The target is an Rrf2 family transcriptional regulator from Rhodobacterales.

Target sequence: MQLSKFTDYGLRVLMHLVAVSPDKVSVNRISEVFDISEHHVAKVASQLVKGGFVSSGRGRAGGLTLAQDPKLISIGAVVRHLSGDVPVAECFNTAGCDCRVFEQCGLRGPLYEAQKAFFAVLDKYTLETVVKERSLLRELLEPNCS

Starting minibinder sequence: GVYVMTIEEVIAEADRIMQGEMDERTVYLDRMKAIIYKDDDGDGVNISMTAPDEEYEDGPYWLESYDNLEEVREFLEEAYEEVN

A model of the two together, with the target as the first chain:
Amino acid sequence: MQLSKFTDYGLRVLMHLVAVSPDKVSVNRISEVFDISEHHVAKVASQLVKGGFVSSGRGRAGGLTLAQDPKLISIGAVVRHLSGDVPVAECFNTAGCDCRVFEQCGLRGPLYEAQKAFFAVLDKYTLETVVKERSLLRELLEPNCS
Amino acid sequence: GVYVMTIEEVIAEADRIMQGEMDERTVYLDRMKAIIYKDDDGDGVNISMTAPDEEYEDGPYWLESYDNLEEVREFLEEAYEEVN
Repeated sequence: MQLSKFTDYGLRVLMHLVAVSPDKVSVNRISEVFDISEHHVAKVASQLVKGGFVSSGRGRAGGLTLAQDPKLISIGAVVRHLSGDVPVAECFNTAGCDCRVFEQCGLRGPLYEAQKAFFAVLDKYTLETVVKERSLLRELLEPNCS
Repeated sequence: GVYVMTIEEVIAEADRIMQGEMDERTVYLDRMKAIIYKDDDGDGVNISMTAPDEEYEDGPYWLESYDNLEEVREFLEEAYEEVN
């Protein structure tokens, strides 16, 4: 199983913000560091702000910063937010399922349990626990100048 | 180069996105670069905007969400005044 690019980018944005905290960073700087288009970073940043994980100031005080203490930012919560309501399989889609044998299909239970287990594992981790060496990560993310 | 829009032209692009005529647009307003894109959680737009400043430093930055063009206009006018 592979996380969507959108979710992957969101986790990268958060790791960047932890590493440079409390300094702010712009969308275009994150785009340069990770070689991700500004459009993708902007869209992900908007969702992280809506989720309450990131704050953005305005104008000369602008830039992205963490909106919560990294100890309070659950990795499971972030992934859940960025994945939205997209189910692990079409048969979990409450708006409709194309499978005509949907109610007789034995896959729903196991797939639901697998999805629950996936998030249960991620819920054990916070942004703080996954960024073990902030100072080293900060050096890798900063411009190579002076 | 790039085509630099007036505030009215940028508002027209935001309106097209709100009406569903397109999903996103990169525009330039004075020395600012803006990415305008549909707000998936509603009928409005999101705007990620920055102005060039120093070669090695981040310039002014905005990340805004609005569901009406009057607020978009007010935002663009305020941002324009801040960088000029």

Every structure and outcome described here is a computed prediction, not a measurement.

## Trial 1: L63Y

Will the target be bound less tightly after L63Y?

Prediction: Yes, far less tightly. The binder's Leu63, on strand 4, rests against target Ala45 and Ser56. With tyrosine there, the binder cannot be placed reliably, perhaps because the long, rigid side chain does not fit. The starting design remains the template, the best design so far and the basis for the next substitution.

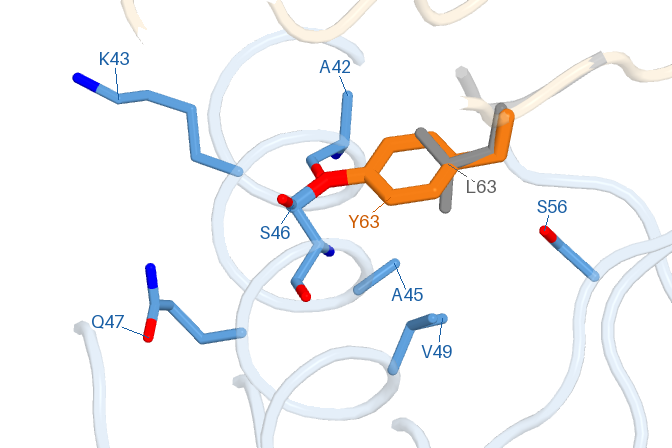
L63Y near target Ala45, Ser46 and Ser56, with the old side chain in gray, the new one in orange and target residues in blue. Here and below, any dashes link polar atoms that lie close in one sampled model; the text follows the consensus of the predictions, so the two can differ.

## Trial 2: T26D

Is T26D likely to strengthen binding?

Prediction: Yes, likely. On the binder's strand 1, both threonine and aspartate hydrogen-bond to target His39. A carboxylate may be the better partner for histidine in this setting, although the contacts show no clear gain and some packing elsewhere is lost. T26D enters the template.

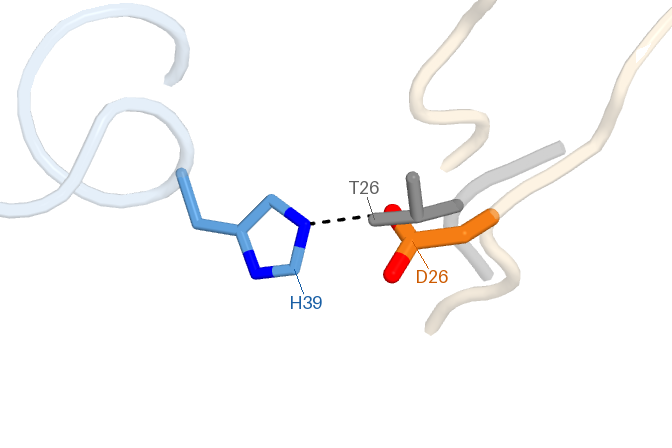
T26D beside target His39.

## Trial 3: I35S+Y61Q

Suppose we can afford only variants that improve binding. Does I35S+Y61Q qualify?

Prediction: It doesn't; binding goes down. On strand 2, the binder's Ile35 lies against target His39. Serine hydrogen-bonds to that histidine instead, while the binder's Asp26 loses its own bond to it. On strand 4, glutamine at 61 keeps the backbone hydrogen bond to target Gly59 but trades contact with target Val27 for Ser26 and Gly63. This trial cannot separate the two effects, and the template stays as it is.

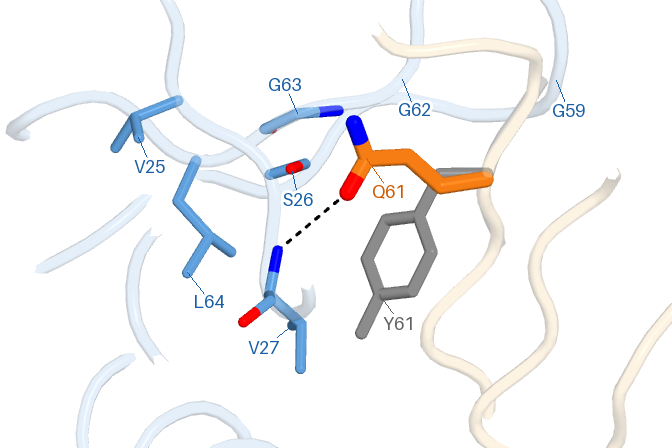
Y61Q among target Ser26, Val27, Gly59 and Gly62.

## Trial 4: I35A

How does binding shift, if at all, with I35A?

Prediction: It shifts sharply downward. Alanine hardly reaches target His39, which isoleucine covers with its branched side chain. The likely lesson is that binder position 35 needs enough nonpolar bulk to meet the target helix. The template keeps isoleucine.

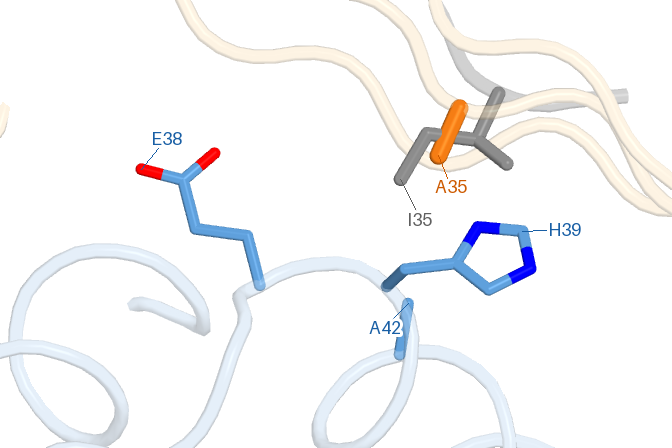
I35A facing target Glu38, His39 and Ala42.

## Trial 5: W62P

Would W62P bind the target better or worse than the template?

Prediction: Far worse. The binder's Trp62 lies along target Arg58 and Gly59, and the proline variant has no dependable binding arrangement. Proline removes both the broad ring and a backbone NH, so it may cost packing and distort strand 4 as well. The substitution is dropped.

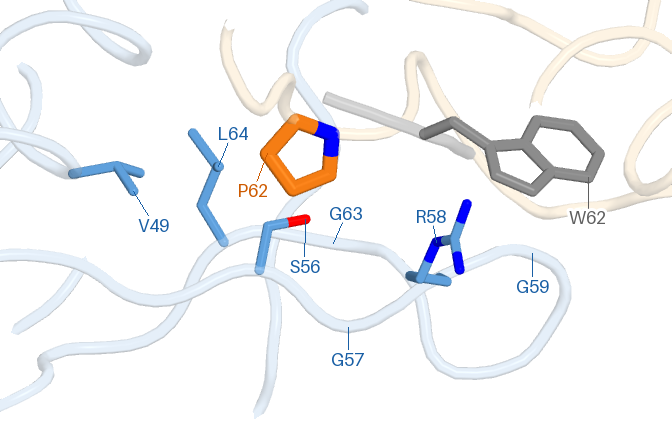
W62P laid onto the earlier design's pose, near target Ser56, Arg58 and Gly59.

## Trial 6: A34F+Y37F

Will the target be held less tightly after A34F+Y37F?

Prediction: Yes, less tightly. Both positions are on the binder's strand 2, where residue 34 makes no lasting target contact in either form. The binder's Tyr37 hydrogen-bonds to target Ser46 and the backbone of target Ala42. Phenylalanine still fits against this helix but lacks the hydroxyl and makes neither bond. That loss is a plausible cause, though an effect of A34F on the fold cannot be excluded. Neither is kept.

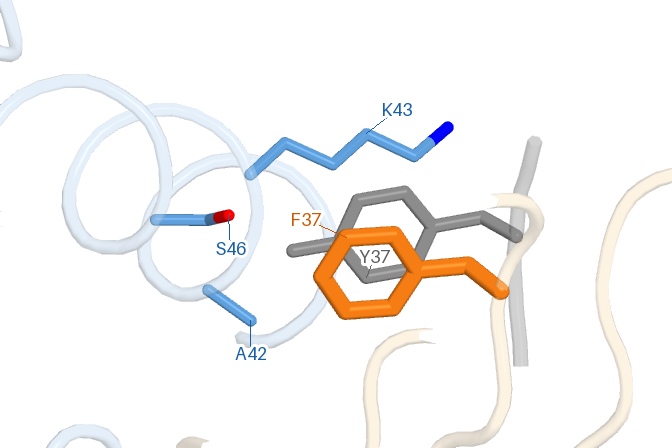
Y37F beside target Ala42, Lys43 and Ser46.

## Trial 7: E82W

Is E82W likely to strengthen binding?

Prediction: No, it probably weakens it. The binder's Glu82, on helix 2, hydrogen-bonds to the backbone of target Arg60. Tryptophan instead leans on target Gly59 and Arg60. This arginine-bearing loop may prefer an acidic neighbour to a large neutral ring. Glutamate stays.

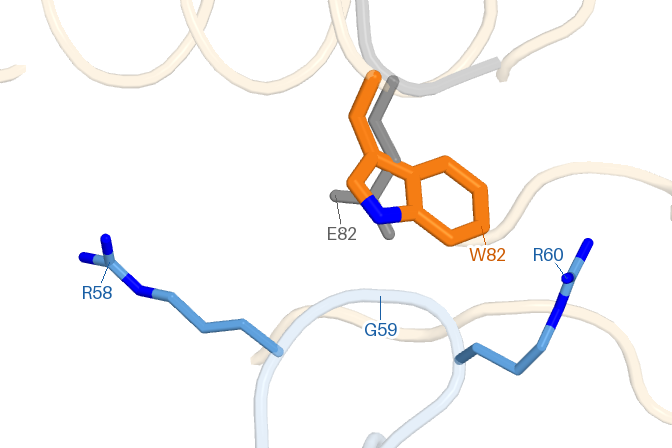
E82W near target Arg58, Gly59 and Arg60.

## Trial 8: I35F

If only improved binding earns a place, does I35F qualify?

Prediction: It qualifies; binding goes up by a large margin. Isoleucine touches target His39, whereas phenylalanine reaches both His39 and Lys43. The flat ring probably covers the histidine and the nonpolar stem of the lysine more fully. The gain comes even though the binder's Tyr37 loses its hydrogen bond to target Ser46. I35F joins T26D in the template.

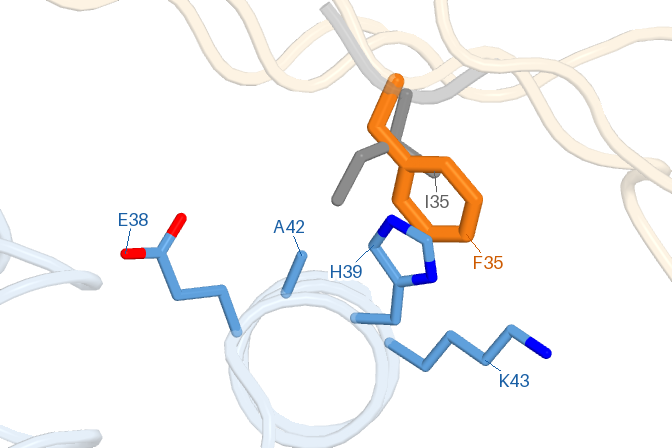
I35F facing target Glu38, His39, Ala42 and Lys43.

## Trial 9: W62N+L63F

Which way does binding move, if at all, with W62N+L63F?

Prediction: It moves steeply downward. Asparagine at binder position 62 gives up tryptophan's contacts with target Arg58 and Gly59 and only grazes target Ser56. Phenylalanine at 63 reaches further than leucine, adding target Val27, Ser56 and Leu64, yet the backbone hydrogen bond between binder Tyr61 and target Gly59 disappears. Strand 4 may be seated less well, through either substitution or both. The template is unchanged.

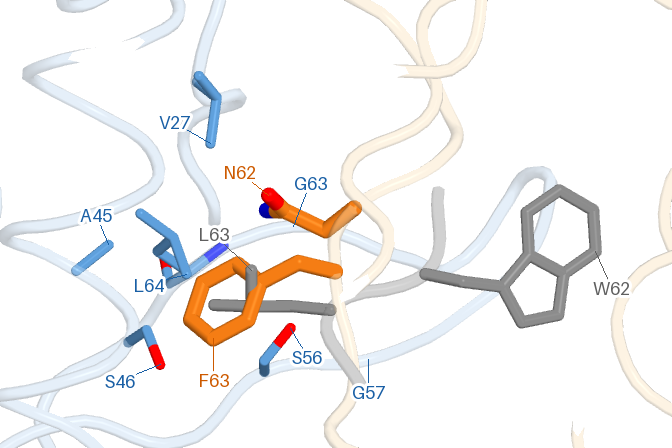
W62N+L63F among target Val27, Ala45, Ser56 and Leu64.

## Trial 10: E82P

Would E82P bind better or worse than the template?

Prediction: Far worse. Proline loses glutamate's hydrogen bond to target Arg60 and makes no stable contact of its own. The backbone bond from binder Tyr61 to target Gly59 goes too. Proline tends to disrupt helices, so a disturbance may spread from helix 2 into the interface. It is not carried forward.

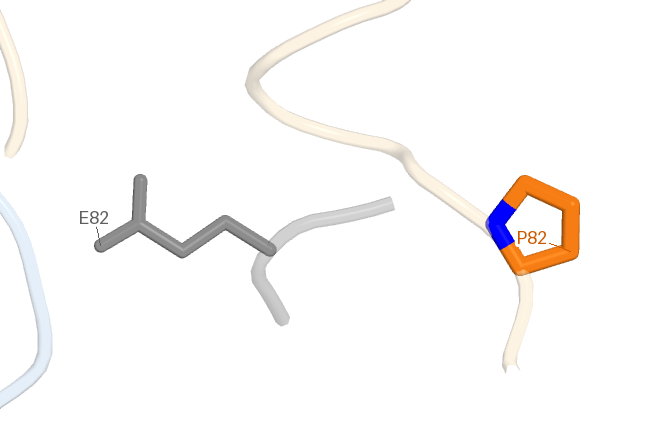
E82P with the old binder laid onto the new pose and no target residue close enough to draw.

## Trial 11: S48Y+Y61Q

Will the target be bound less tightly after S48Y+Y61Q?

Prediction: No, more tightly. On strand 3, the binder's Ser48 only brushes target Ala42. Tyrosine extends across target Val27, Glu38 and Ala42 and hydrogen-bonds to that glutamate. Glutamine at binder position 61 leaves target Gly62, meets target Ser26 and adds a hydrogen bond to the backbone of target Val27, while keeping the backbone bond to target Gly59. The binder's Tyr37 also regains its bond to target Ser46.

Y61Q has now appeared in a losing pair and a winning pair, but never alone, so the credit cannot be divided. Both substitutions enter the template.

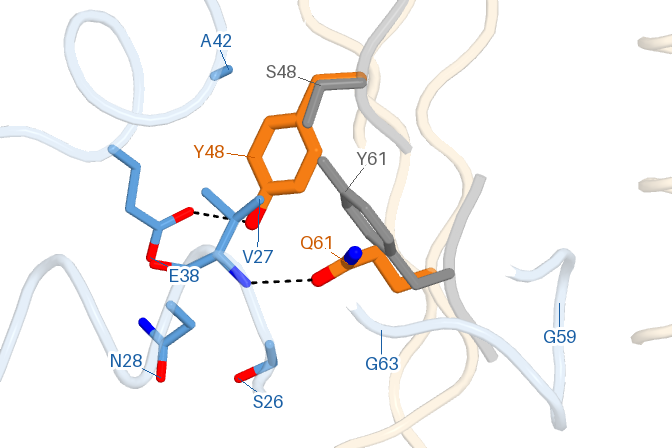
S48Y+Y61Q near target Ser26, Val27, Glu38 and Ala42.

## Trial 12: Y37A

Is Y37A likely to strengthen binding?

Prediction: No, it probably weakens it greatly. The binder's Tyr37 nestles against target Ala42, Lys43 and Ser46, with hydrogen bonds to the alanine's backbone and to the serine. Once it is cut back to alanine, no trustworthy complex emerges. Together with trial 6, this suggests an anchor that uses its ring and perhaps its hydroxyl too. Tyrosine stays.

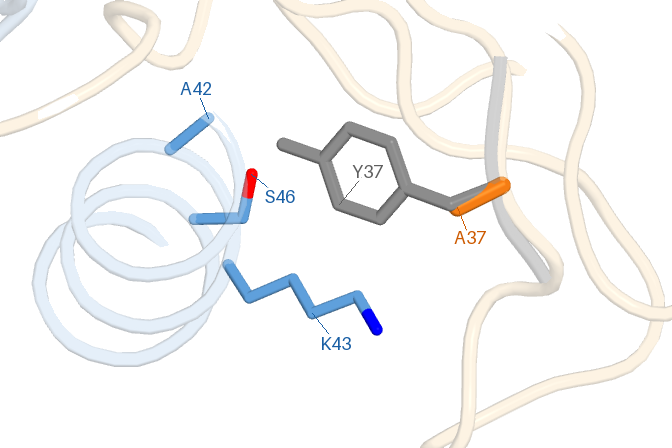
Y37A laid onto the earlier design's pose, beside target Ala42, Lys43 and Ser46.

## Trial 13: W62E+L63T

Our budget covers only stronger binders. Does W62E+L63T qualify?

Prediction: It doesn't; binding falls a long way. In the template, binder Trp62 meets target Arg58 and Gly59, and binder Leu63 meets target Ala42, Ala45 and Ser56. The variant's position on the target is too uncertain for contacts to be read. Glutamate might seem a natural partner for arginine, but these smaller, polar side chains probably surrender too much packing. Their separate effects are unknown, and neither is kept.

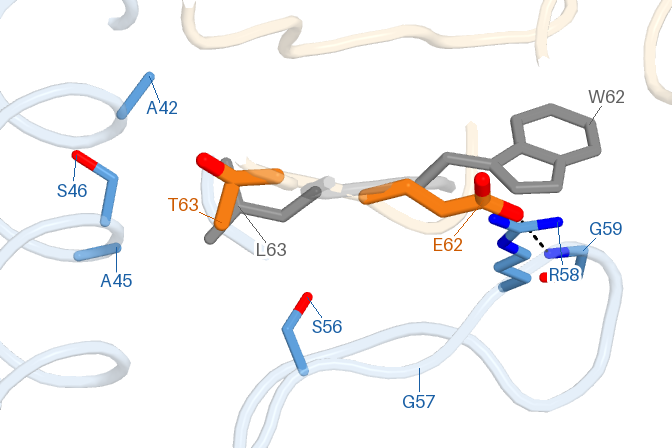
W62E+L63T near target Ala45, Ser56, Arg58 and Gly59.

## Trial 14: E82D

How does binding shift, if at all, with E82D?

Prediction: It doesn't shift appreciably. The shorter aspartate loses the hydrogen bond to the backbone of target Arg60 and only skims that residue and target Gly59. The bond therefore looks dispensable. Since tryptophan and proline both do worse here, negative charge may matter more than the exact contact. The template keeps glutamate.

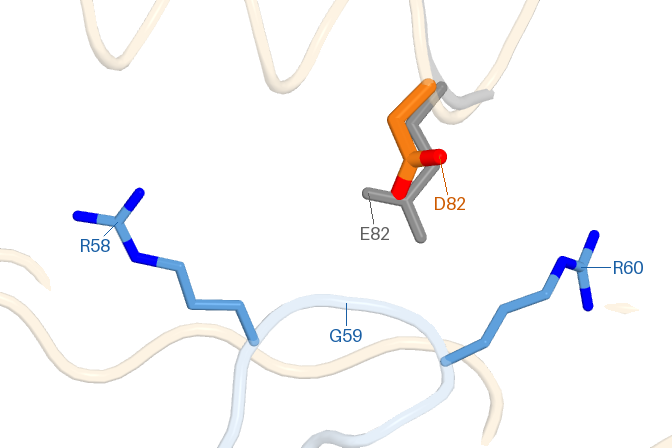
E82D near target Arg58, Gly59 and Arg60.

## Trial 15: E78D

Would E78D bind better or worse than the template?

Prediction: Neither; about the same. The binder's Glu78, on helix 2, forms a salt bridge with target Arg58, while aspartate has no persistent target contact. The binder's Glu64 also pairs with that arginine, which may make the lost bridge redundant. The substitution is not adopted.

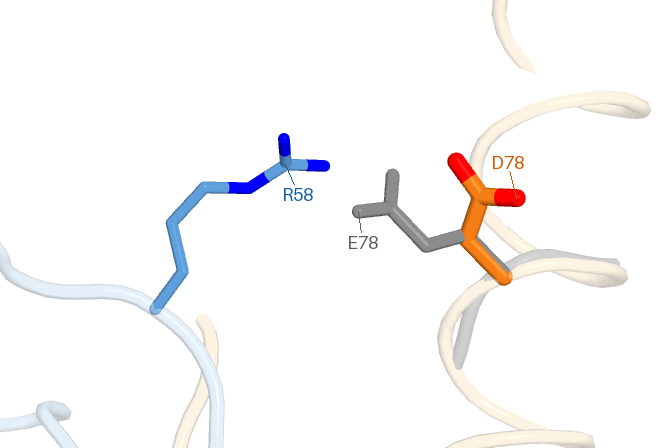
E78D near target Arg58.

## Trial 16: D26T

Will the target be bound less tightly after D26T?

Prediction: No, about equally tightly. Restoring threonine replaces the hydrogen bond to target His39 with a glancing contact. The contacts do not settle why aspartate helps in trial 2 yet is dispensable here; possibly the substitutions added since then reduce reliance on it. The template keeps aspartate.

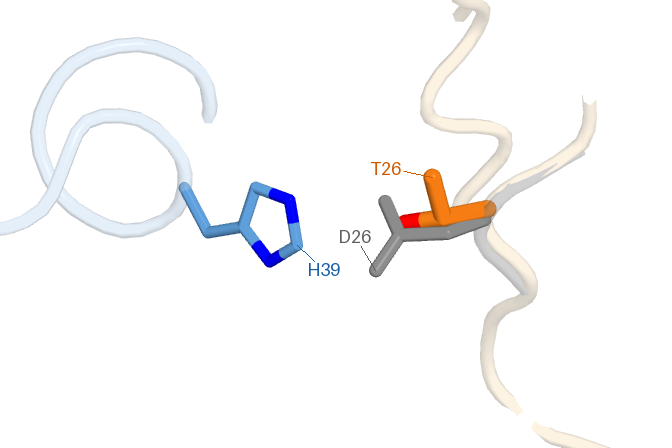
D26T beside target His39.

## The resulting design

The best design overall is the template from trial 11, carrying T26D+I35F+S48Y+Y61Q. It is predicted to bind far better than the start, and its interface is modelled with confidence.

Final sequence: GVYVMTIEEVIAEADRIMQGEMDERDVYLDRMKAFIYKDDDGDGVNIYMTAPDEEYEDGPQWLESYDNLEEVREFLEEAYEEVN

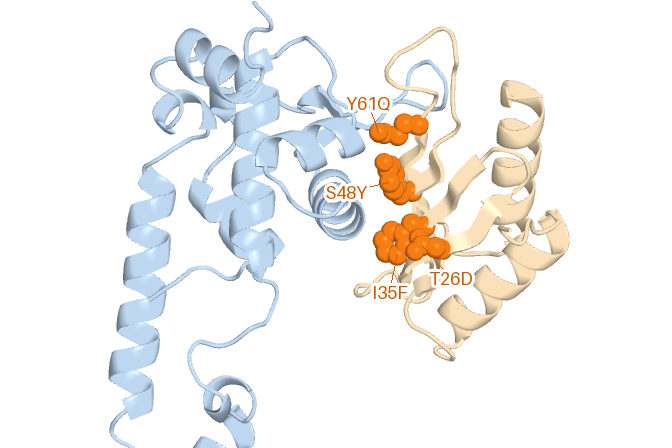
The whole final complex, with the target in pale blue, the binder in pale orange and the side chains that differ from the start as orange spheres.

## What this target wants

Against the target helix running from Glu38 to Lys50, the predictions favor aromatic side chains on the binder: phenylalanine at 35 and tyrosine at 37. Tyrosine at 48 is favored together with glutamine at 61, a pair that adds hydrogen bonds to target Glu38 and Val27.

Along the binder's strand 4, they favor keeping Trp62 against target Arg58 and Gly59, Leu63 against target Ala45, and the backbone bond from position 61 to target Gly59.

Acidic binder residues appear to suit the rim. Glu24 pairs with target Lys43, Asp39 and Asp41 with target Lys50, and Glu64 with target Arg58, though none of these is varied here. Either acid serves at binder positions 78 and 82, and aspartate's advantage at 26 depends on the rest of the design.

The predictions argue against shrinking binder positions 35 or 37, replacing the Trp62 and Leu63 pair, putting tyrosine at 63 or tryptophan at 82, and placing proline at 62 or 82.